The target is the bacterial killer suppression protein HigA.

Target sequence: MAVELTFKTKKLEKCASNFRRCQREMGLVRAQRFHRRLSDLFHASSLDDLQHLPGHFHELVGTRKGQWSCDLDQPYRLIFEPIDSAGRPIIVVVEIVDYH

Starting nanobody, numbered sequentially along the chain: QVQLQESGGGLVQAGDSLRLSCAASGRTSSVFHMGWFRQAPGKEREFVAGIDVIVSRTHYADFVKGRFTISRDNVKNTVYLQMNSLKPEDTAVYYCAASASPDNDWEPADFDYWGQGTQVTVSS

The two are predicted to dock like this:
């Protein structure tokens, strides 16, 4: 079913709600990828289904266990965290990181 | 590849309410924006209300002035337009529209998919 998205920071939330704001903050290509990934998360039937989409969705290990990563434009990645709830699935959009 | 089907139109009297529905089907995961436009005879199609699918932020034309409310049922992929305090000047064909682009200025040209329209007629 449709996922509820929440955002760890106001900056991410504002970027999600206003594409031109997002473009100003991170550039056109990254903004397009960011919004594409948000739509994929929003419409996902399950986390397993995300792994069939472009963007290398995968669960992280070690200190980030429980968090997931997907690609934006190189070398940036989007980090998100699914939250167990009794109701609707919730995904927290955590941060964008520079990955080498 | 997105299909939109409106319902809920009809003939009402000034002051009445109507609730329009727009069911989306097909590749709905490609949709970033959904909204309502209207076209009265002899006029151009104009924006009424819209919603950003992912964050559920709503947008309204100035003439709405709090009389209309847009909402979305994410489970059913259905968008609603609650129209209260209807006036004869609200008489128009109302169209549901959807956009597959994250950038959107709520202009007809920004929308990729359109419904067939539903007639709303408000008599005085």
């Amino acid at each position: 079913m449709a996922v509820e998205l929440t955002f760890k920071t106001k900056k991410l939330e504002k970027c999600a709600s206003n594409f031109r704001r997002c473009q100003r903050e991170m550039g056109l290509v990254r903004a397009q990828r960011f919004h594409r990934r948000l739509s994929d998360l929003f419409h996902a039937s399950s986390l397993d289904d995300l792994q069939h989409l472009p963007g290398h969705f995968h669960e992280l290990v070690g200190t980030r266990k429980g968090q997931w990563s997907c690609d934006l434009d190189q070398p940036y990645r989007l980090i998100f965290e699914p939250i167990d709830s009794a109701g609707r699935p919730i995904i927290v959009v955590v941060e964008i990181v520079d990955y080498h | 590849q997105v299909q939109l089907q409106e319902s809920g139109g009809g003939l009402v009297q000034a002051g009445d309410s109507l609730r329009l529905s727009c069911a989306a089907s097909g590749r709905t995961s490609s949709v970033f924006h959904m909204g309502w436009f209207r076209q009265a005879p002899g006029k151009e199609r104009e924006f009424v209300a819209g919603i950003d699918v992912i964050v559920s932020r709503t947008h309204y034309a100035d003439f709405v002035k709090g009389r209309f409310t847009i909402s979305r049922d994410n489970v059913k992929n259905t968008v609603y337009l609650q129209m209260n305090s209807l006036k004869p000047e609200d008489t128009a064909v109302y169209y549901c529209a959807a956009s597959a682009s994250p950038d959107n200025d709520w202009e007809p040209a920004d929308f990729d998919y359109w419904g067939q329209g539903t007639q709303v007629t408000v008599s005085s």

All structures and outcomes here are computed predictions, and none has been confirmed by experiment.

## S29N

Binder S29, in CDR1, rests against target H43 while its backbone hydrogen-bonds to target R36 and S39. With S29N, predicted affinity shows no real departure from the starting design, our baseline. Asparagine keeps the same contacts, probably because backbone hydrogen bonds need no particular side chain. S29 stays.

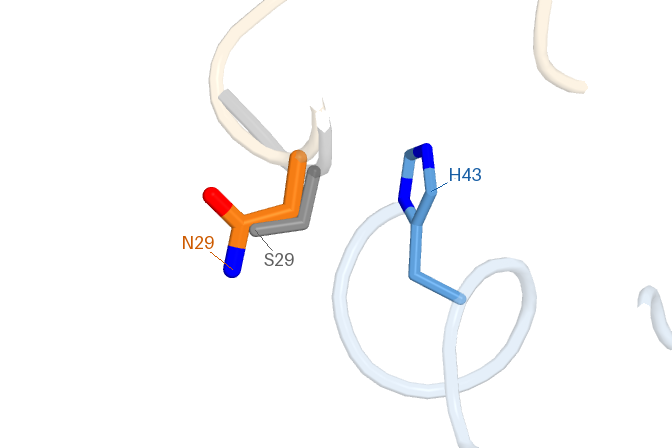
S29N beside target H43, with the old side chain in gray, the new one in orange and the target in blue. The close-ups each come from a single predicted structure, whose polar contacts are dashed; some don't hold up in repeat predictions, and the text doesn't count them.

## S29G

S29G removes the side chain from the same position beside target H43. The expected effect on affinity is detrimental, and the change is dropped. The variant cannot be placed reliably on the target, but glycine may loosen the loop as well as giving up surface against H43.

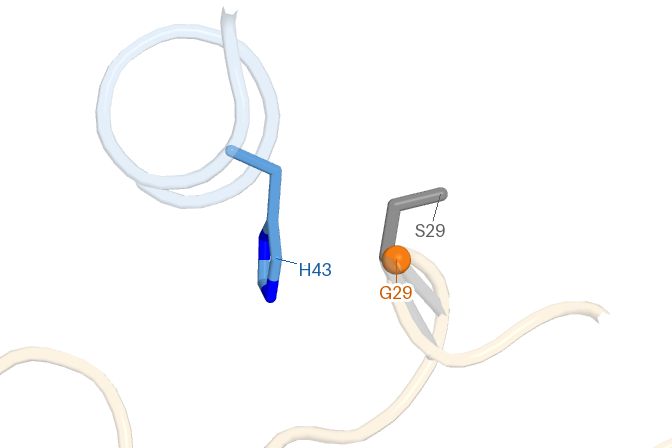
S29G with target H43.

## F32Y+R57L+D105Y

Binder F32 lies against target H35 and S39, binder R57 grazes target S17, and binder D105 forms a salt bridge with target R20. With F32Y+R57L+D105Y, modelled binding deteriorates sharply, so the baseline stands. No dependable pose emerges, and the loss cannot be assigned to any one change.

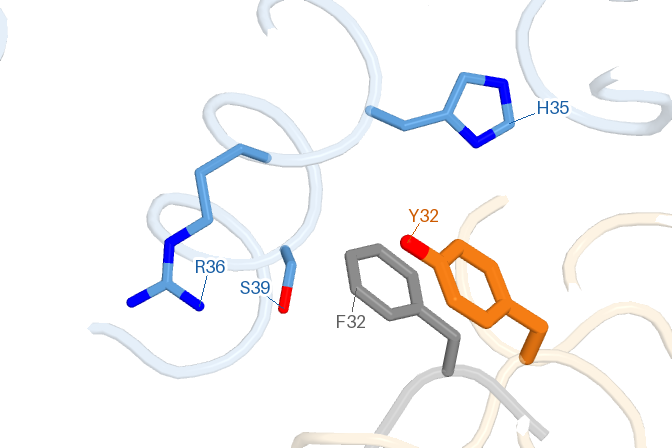
The F32Y change with target H35, R36 and S39.

## T28N+S29T+R57H

Binder T28 brushes target H43, next to the contacts made by binder S29, while binder R57 just reaches target S17. According to the prediction, T28N+S29T+R57H binds about as well as the baseline, and it is not kept.

N28 gains a backbone hydrogen bond to target H43. T29 retains target S39 and H43 but loses the bond to R36, and H57 remains marginal. The gain and loss may cancel, or both may matter little.

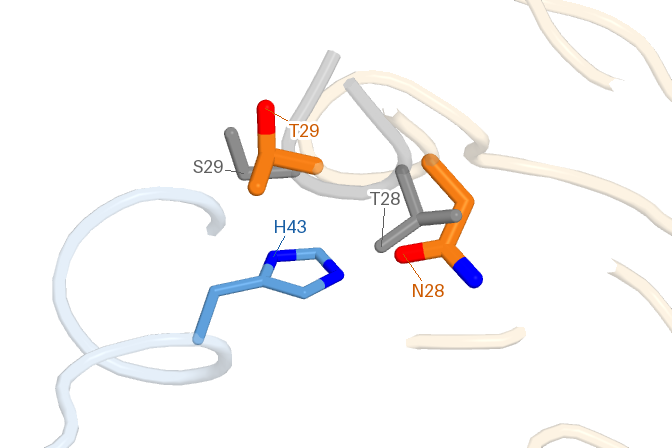
S29T and T28N with target H43.

## V31F+F32Y+D105F

Binder V31 lightly touches target S39 and H43, binder F32 sits on target H35 and S39, and binder D105 pairs with target R20. For V31F+F32Y+D105F, predicted affinity falls, and the variant is set aside. Its pose is uncertain. Every change adds bulk, so crowding is plausible, though we cannot say where.

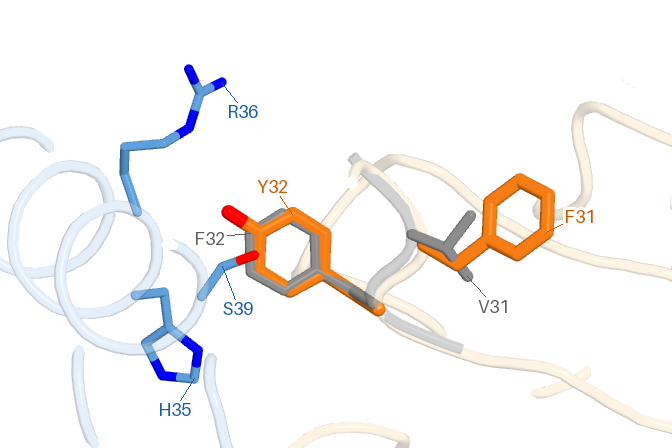
F32Y and V31F with target H35, R36 and S39.

## V53G

In CDR2, binder V53 packs against target F42. V53G brings a large decline in predicted affinity, so valine stays. There is no trustworthy pose to inspect, but replacing a branched hydrophobic residue with flexible glycine may cost the loop its shape.

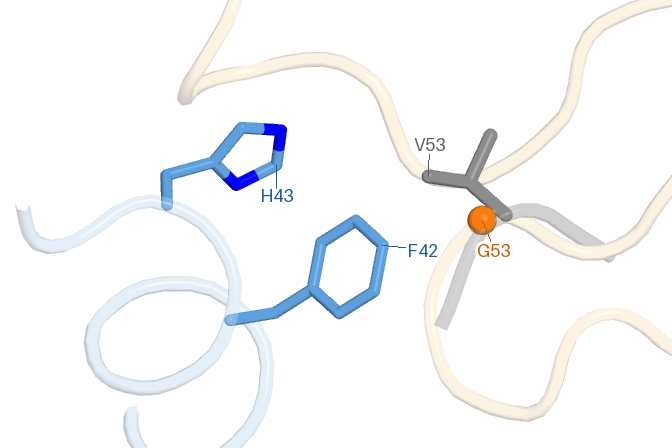
V53G with target F42 and H43.

## D52N

Binder D52 makes only glancing contact with target S17. The computed effect of D52N on affinity is beneficial, and this variant becomes the baseline.

N52 itself only skims target A16 and S17. Elsewhere, binder V55 gains target F7 and framework R72 gains target F42, while binder S29 loses its backbone bond to target R36. Removing a negative charge with little change in shape may let CDR2 settle more closely onto a hydrophobic surface.

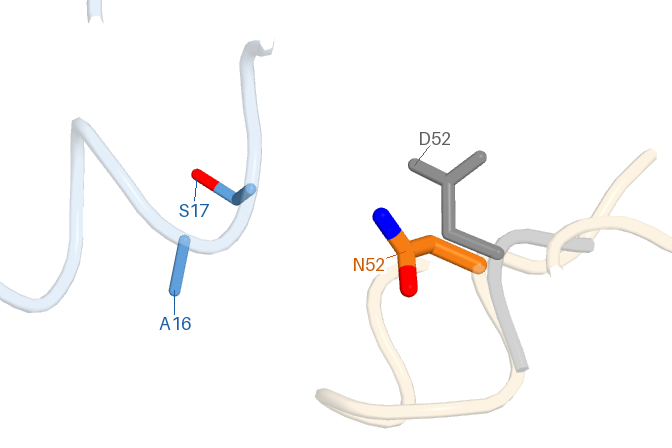
D52N with target A16 and S17.

## V55S

Binder V55 now nestles against target F7, A16 and S17. With V55S, modelled binding deteriorates greatly, and valine is retained. The pose is unresolved, but a small polar side chain is probably a poor partner for the nonpolar F7 and A16.

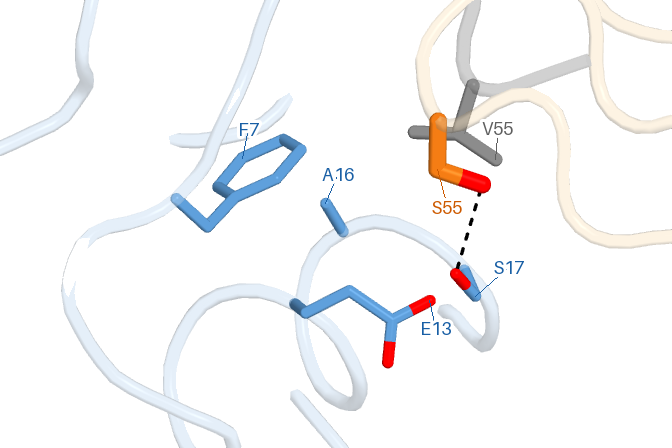
V55S with target F7, E13, A16 and S17.

## S30R

Binder S30 has no persistent contact with the target. The prediction has S30R binding worse than the baseline, so it is discarded. Arginine finds no stable partner either, and binder V53 loses its packing against target F42. The effect seems indirect, and the contacts do not establish its cause.

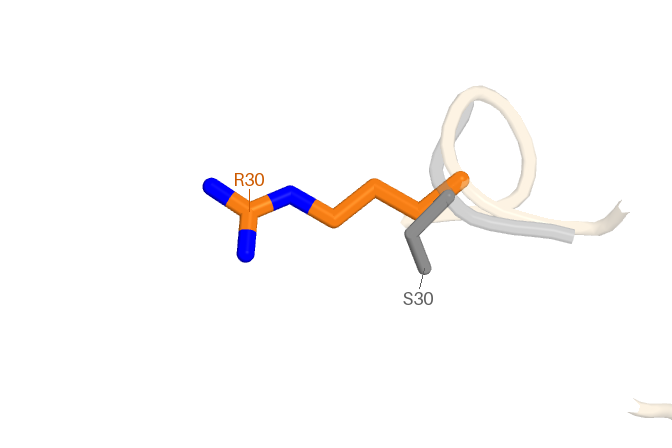
S30R, with no target residue near enough to draw.

## R57T

In the current baseline, binder R57 hydrogen-bonds to target S17. For R57T, predicted affinity rises, and the change joins D52N in the baseline.

T57 only grazes S17. Binder S29 recovers its backbone bond to target R36, while binder V53 eases off target F42. A compact, uncharged residue may suit this edge better than a long, flexible arginine, even at the price of its hydrogen bond.

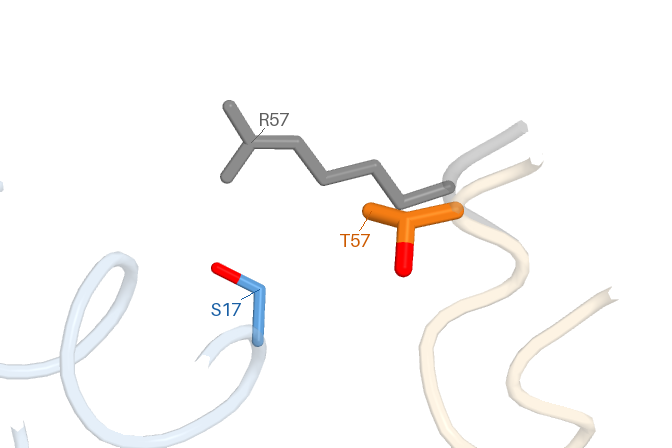
R57T with target S17.

## F32Y

F32Y now comes alone, at the binder ring that lies on target H35 and S39. Predicted affinity hardly departs from the baseline, which is kept. Tyrosine packs in the same way, although binder S29 loses its bond to target R36. The added hydroxyl appears tolerated, suggesting that the earlier combinations containing it suffered from their other changes.

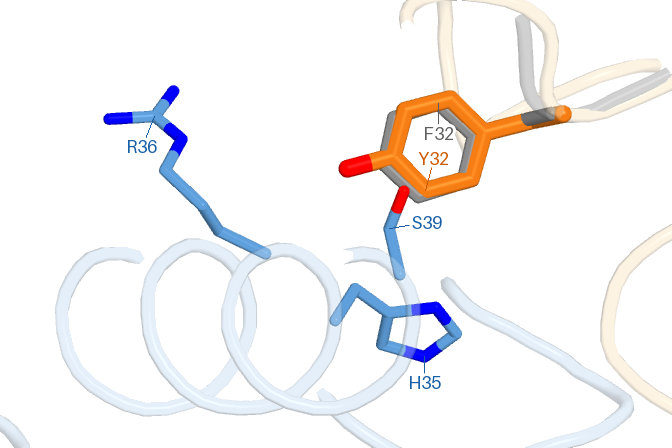
F32Y with target H35, R36 and S39.

## S56A

Binder S56 sits in CDR2 without a lasting target contact. The expected effect of S56A on affinity is beneficial, and it is carried forward. Alanine makes no lasting contact either, so the contacts do not explain the gain. An influence on loop conformation is one possibility.

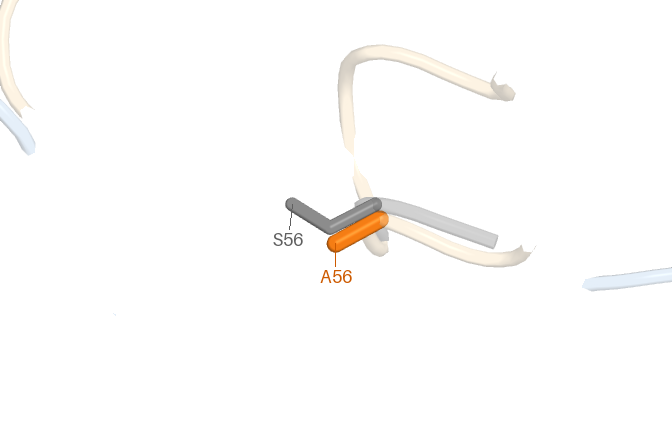
S56A, with no target residue close enough to show.

## V53S

By now binder V53 only brushes target F42. With V53S, modelled binding deteriorates steeply, and the baseline is unchanged. As with glycine, no reliable pose is found. Such sensitivity at so light a contact suggests that valine supports the loop itself.

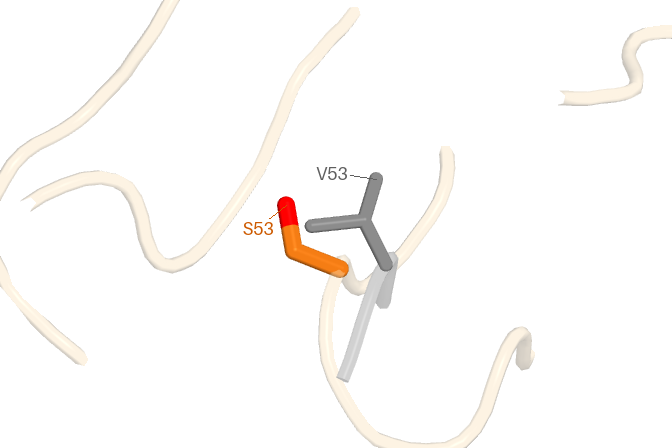
V53S, with no target residue within drawing range.

## I54L

Binder I54 fits against L38, S39 and F42 on a target helix. According to the prediction, I54L binds far worse than the baseline, so isoleucine stays.

Leucine touches the same residues, and binder V53 even regains its packing on F42, so the list of contacts does not account for the loss. The two side chains are isomers that differ in where they branch, which points to a need for precise shape.

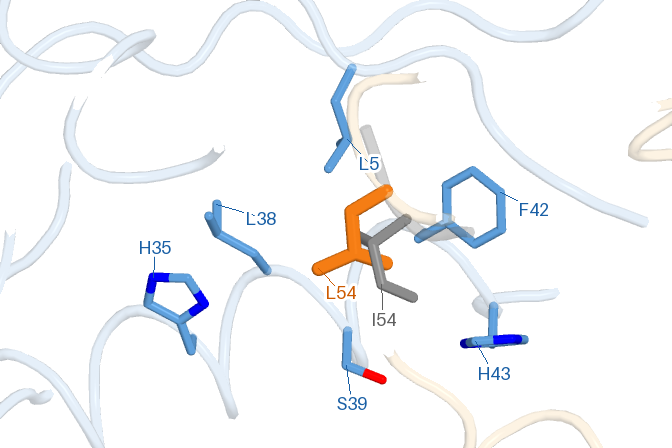
I54L with target L5, H35, L38, S39, F42 and H43.

## T57S

In this baseline, binder T57 packs against target S17. For T57S, computed affinity stays about level, and threonine is retained. Serine touches S17 more lightly, so the threonine methyl probably contributes little.

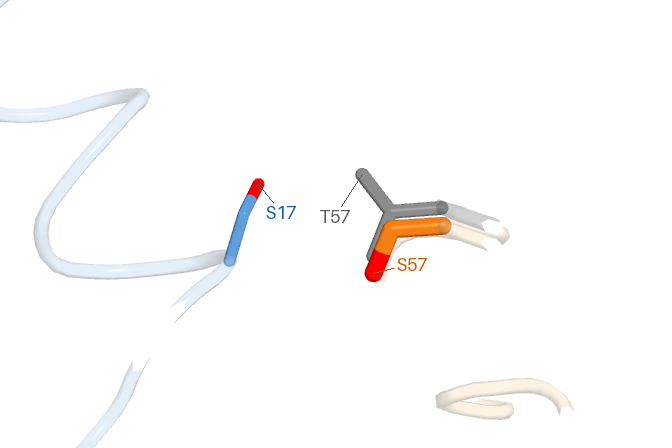
T57S with target S17.

## I54Q

I54Q puts a polar amide where the binder's isoleucine meets target L38, S39 and F42. Predicted affinity shows a large decline, and the change is rejected. The variant has no convincing pose of its own. Burying an amide against leucine and phenylalanine would probably leave its hydrogen-bonding needs unmet.

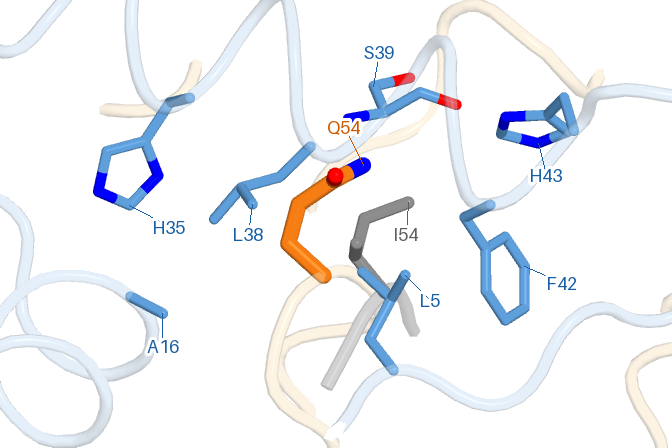
I54Q laid onto the baseline's pose, with target residues including L38, S39 and F42.

## M34Q+T57R+A109E

Binder M34 and A109 have no regular target contact, while binder T57 rests on target S17. The expected effect of M34Q+T57R+A109E on affinity is detrimental, and none of the changes is kept.

Q34 and E109 find no steady partner, R57 skims target E13 and S17, and target F42 gains binder V53 but loses binder R72. The result agrees with the earlier preference for threonine over arginine, but a polar residue at the usually buried position 34 could also contribute, as could the new charge at 109.

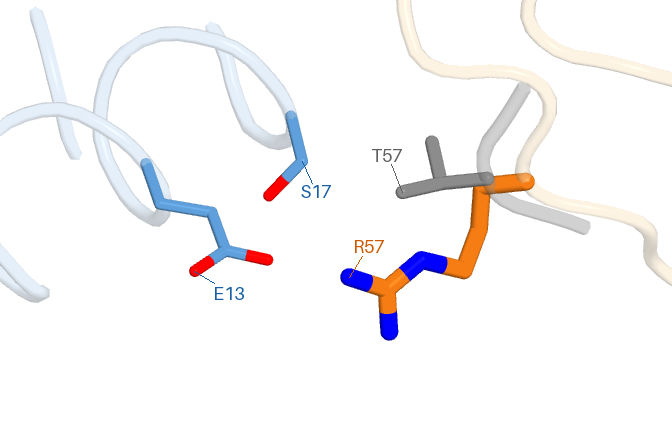
The T57R change with target E13 and S17.

## T28S

Binder T28 is in slight contact with target H43. With T28S, modelled binding holds steady, and the baseline stays. Serine keeps that faint contact, suggesting that the methyl group does little here.

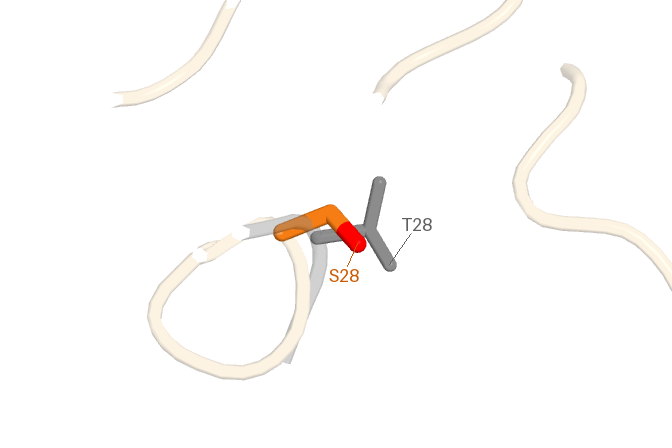
T28S, shown without any target residue.

## F32Y+A100V+D105S

Binder F32 now lies against target H35, R36 and S39. In CDR3, A100 has no consistent target contact, and D105 makes its salt bridge with target R20. The prediction has F32Y+A100V+D105S binding better than the baseline, and all three changes are adopted.

Y32 packs on H35 and S39, while neither V100 nor S105 engages the target steadily. The D105 salt bridge is therefore dispensable in this setting, perhaps because binder D103 still pairs with R20. F32Y alone was neutral on an earlier baseline, which hints at CDR3 or a joint effect, but the contacts do not explain the gain.

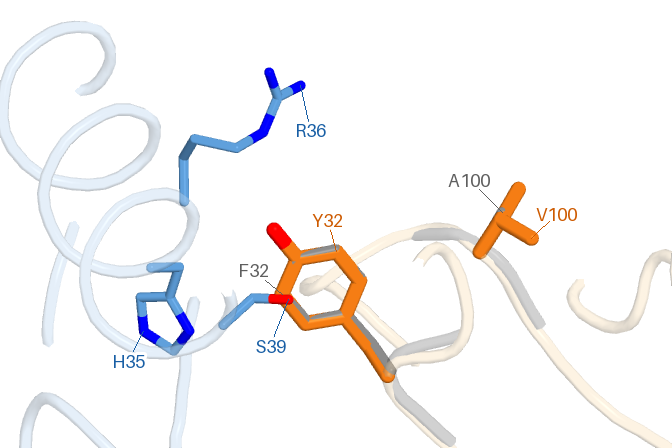
F32Y and A100V with target H35, R36 and S39.

## The final design

The best design carries F32Y+D52N+S56A+R57T+A100V+D105S. It is predicted to bind far better than the starting nanobody, with a confidently modelled interface.

Final sequence: QVQLQESGGGLVQAGDSLRLSCAASGRTSSVYHMGWFRQAPGKEREFVAGINVIVATTHYADFVKGRFTISRDNVKNTVYLQMNSLKPEDTAVYYCAASVSPDNSWEPADFDYWGQGTQVTVSS

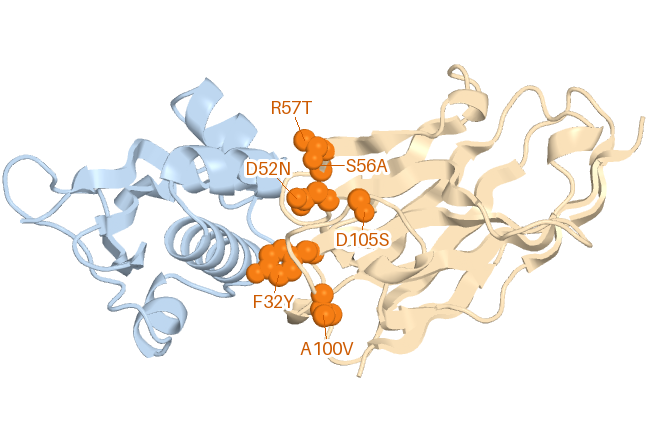
The whole final complex, with the target in pale blue, the binder in pale orange and side chains that differ from the start as orange spheres.

## What HigA wants from a binder

The predictions favor a hydrophobic CDR2 of well-defined shape. Binder position 54 needs isoleucine against target L38, S39 and F42, where even leucine is a poor substitute. Valine is favored at 55, against target F7, A16 and S17, and at 53, where its role may be structural. Around these, the preference is for neutral asparagine at 52, alanine at 56, and threonine or serine at 57 beside target S17. Framework R72 and N74 add packing on target F42, with N74 also reaching target A2.

In CDR1, a small polar residue at 29 lies against target H43 and bonds through its backbone to target S39, while phenylalanine or tyrosine at 32 covers target H35 and S39. In CDR3, P102 meets target F19 and H35, and D103 packs on target F19 and forms a salt bridge with target R20, although neither binder position was varied.

The predictions argue against glycine at binder positions 29 and 53, polar replacements at 53 to 55, and arginine at 30 or 57. Aromatic residues at 105 also warrant caution, though they were tried only alongside other changes.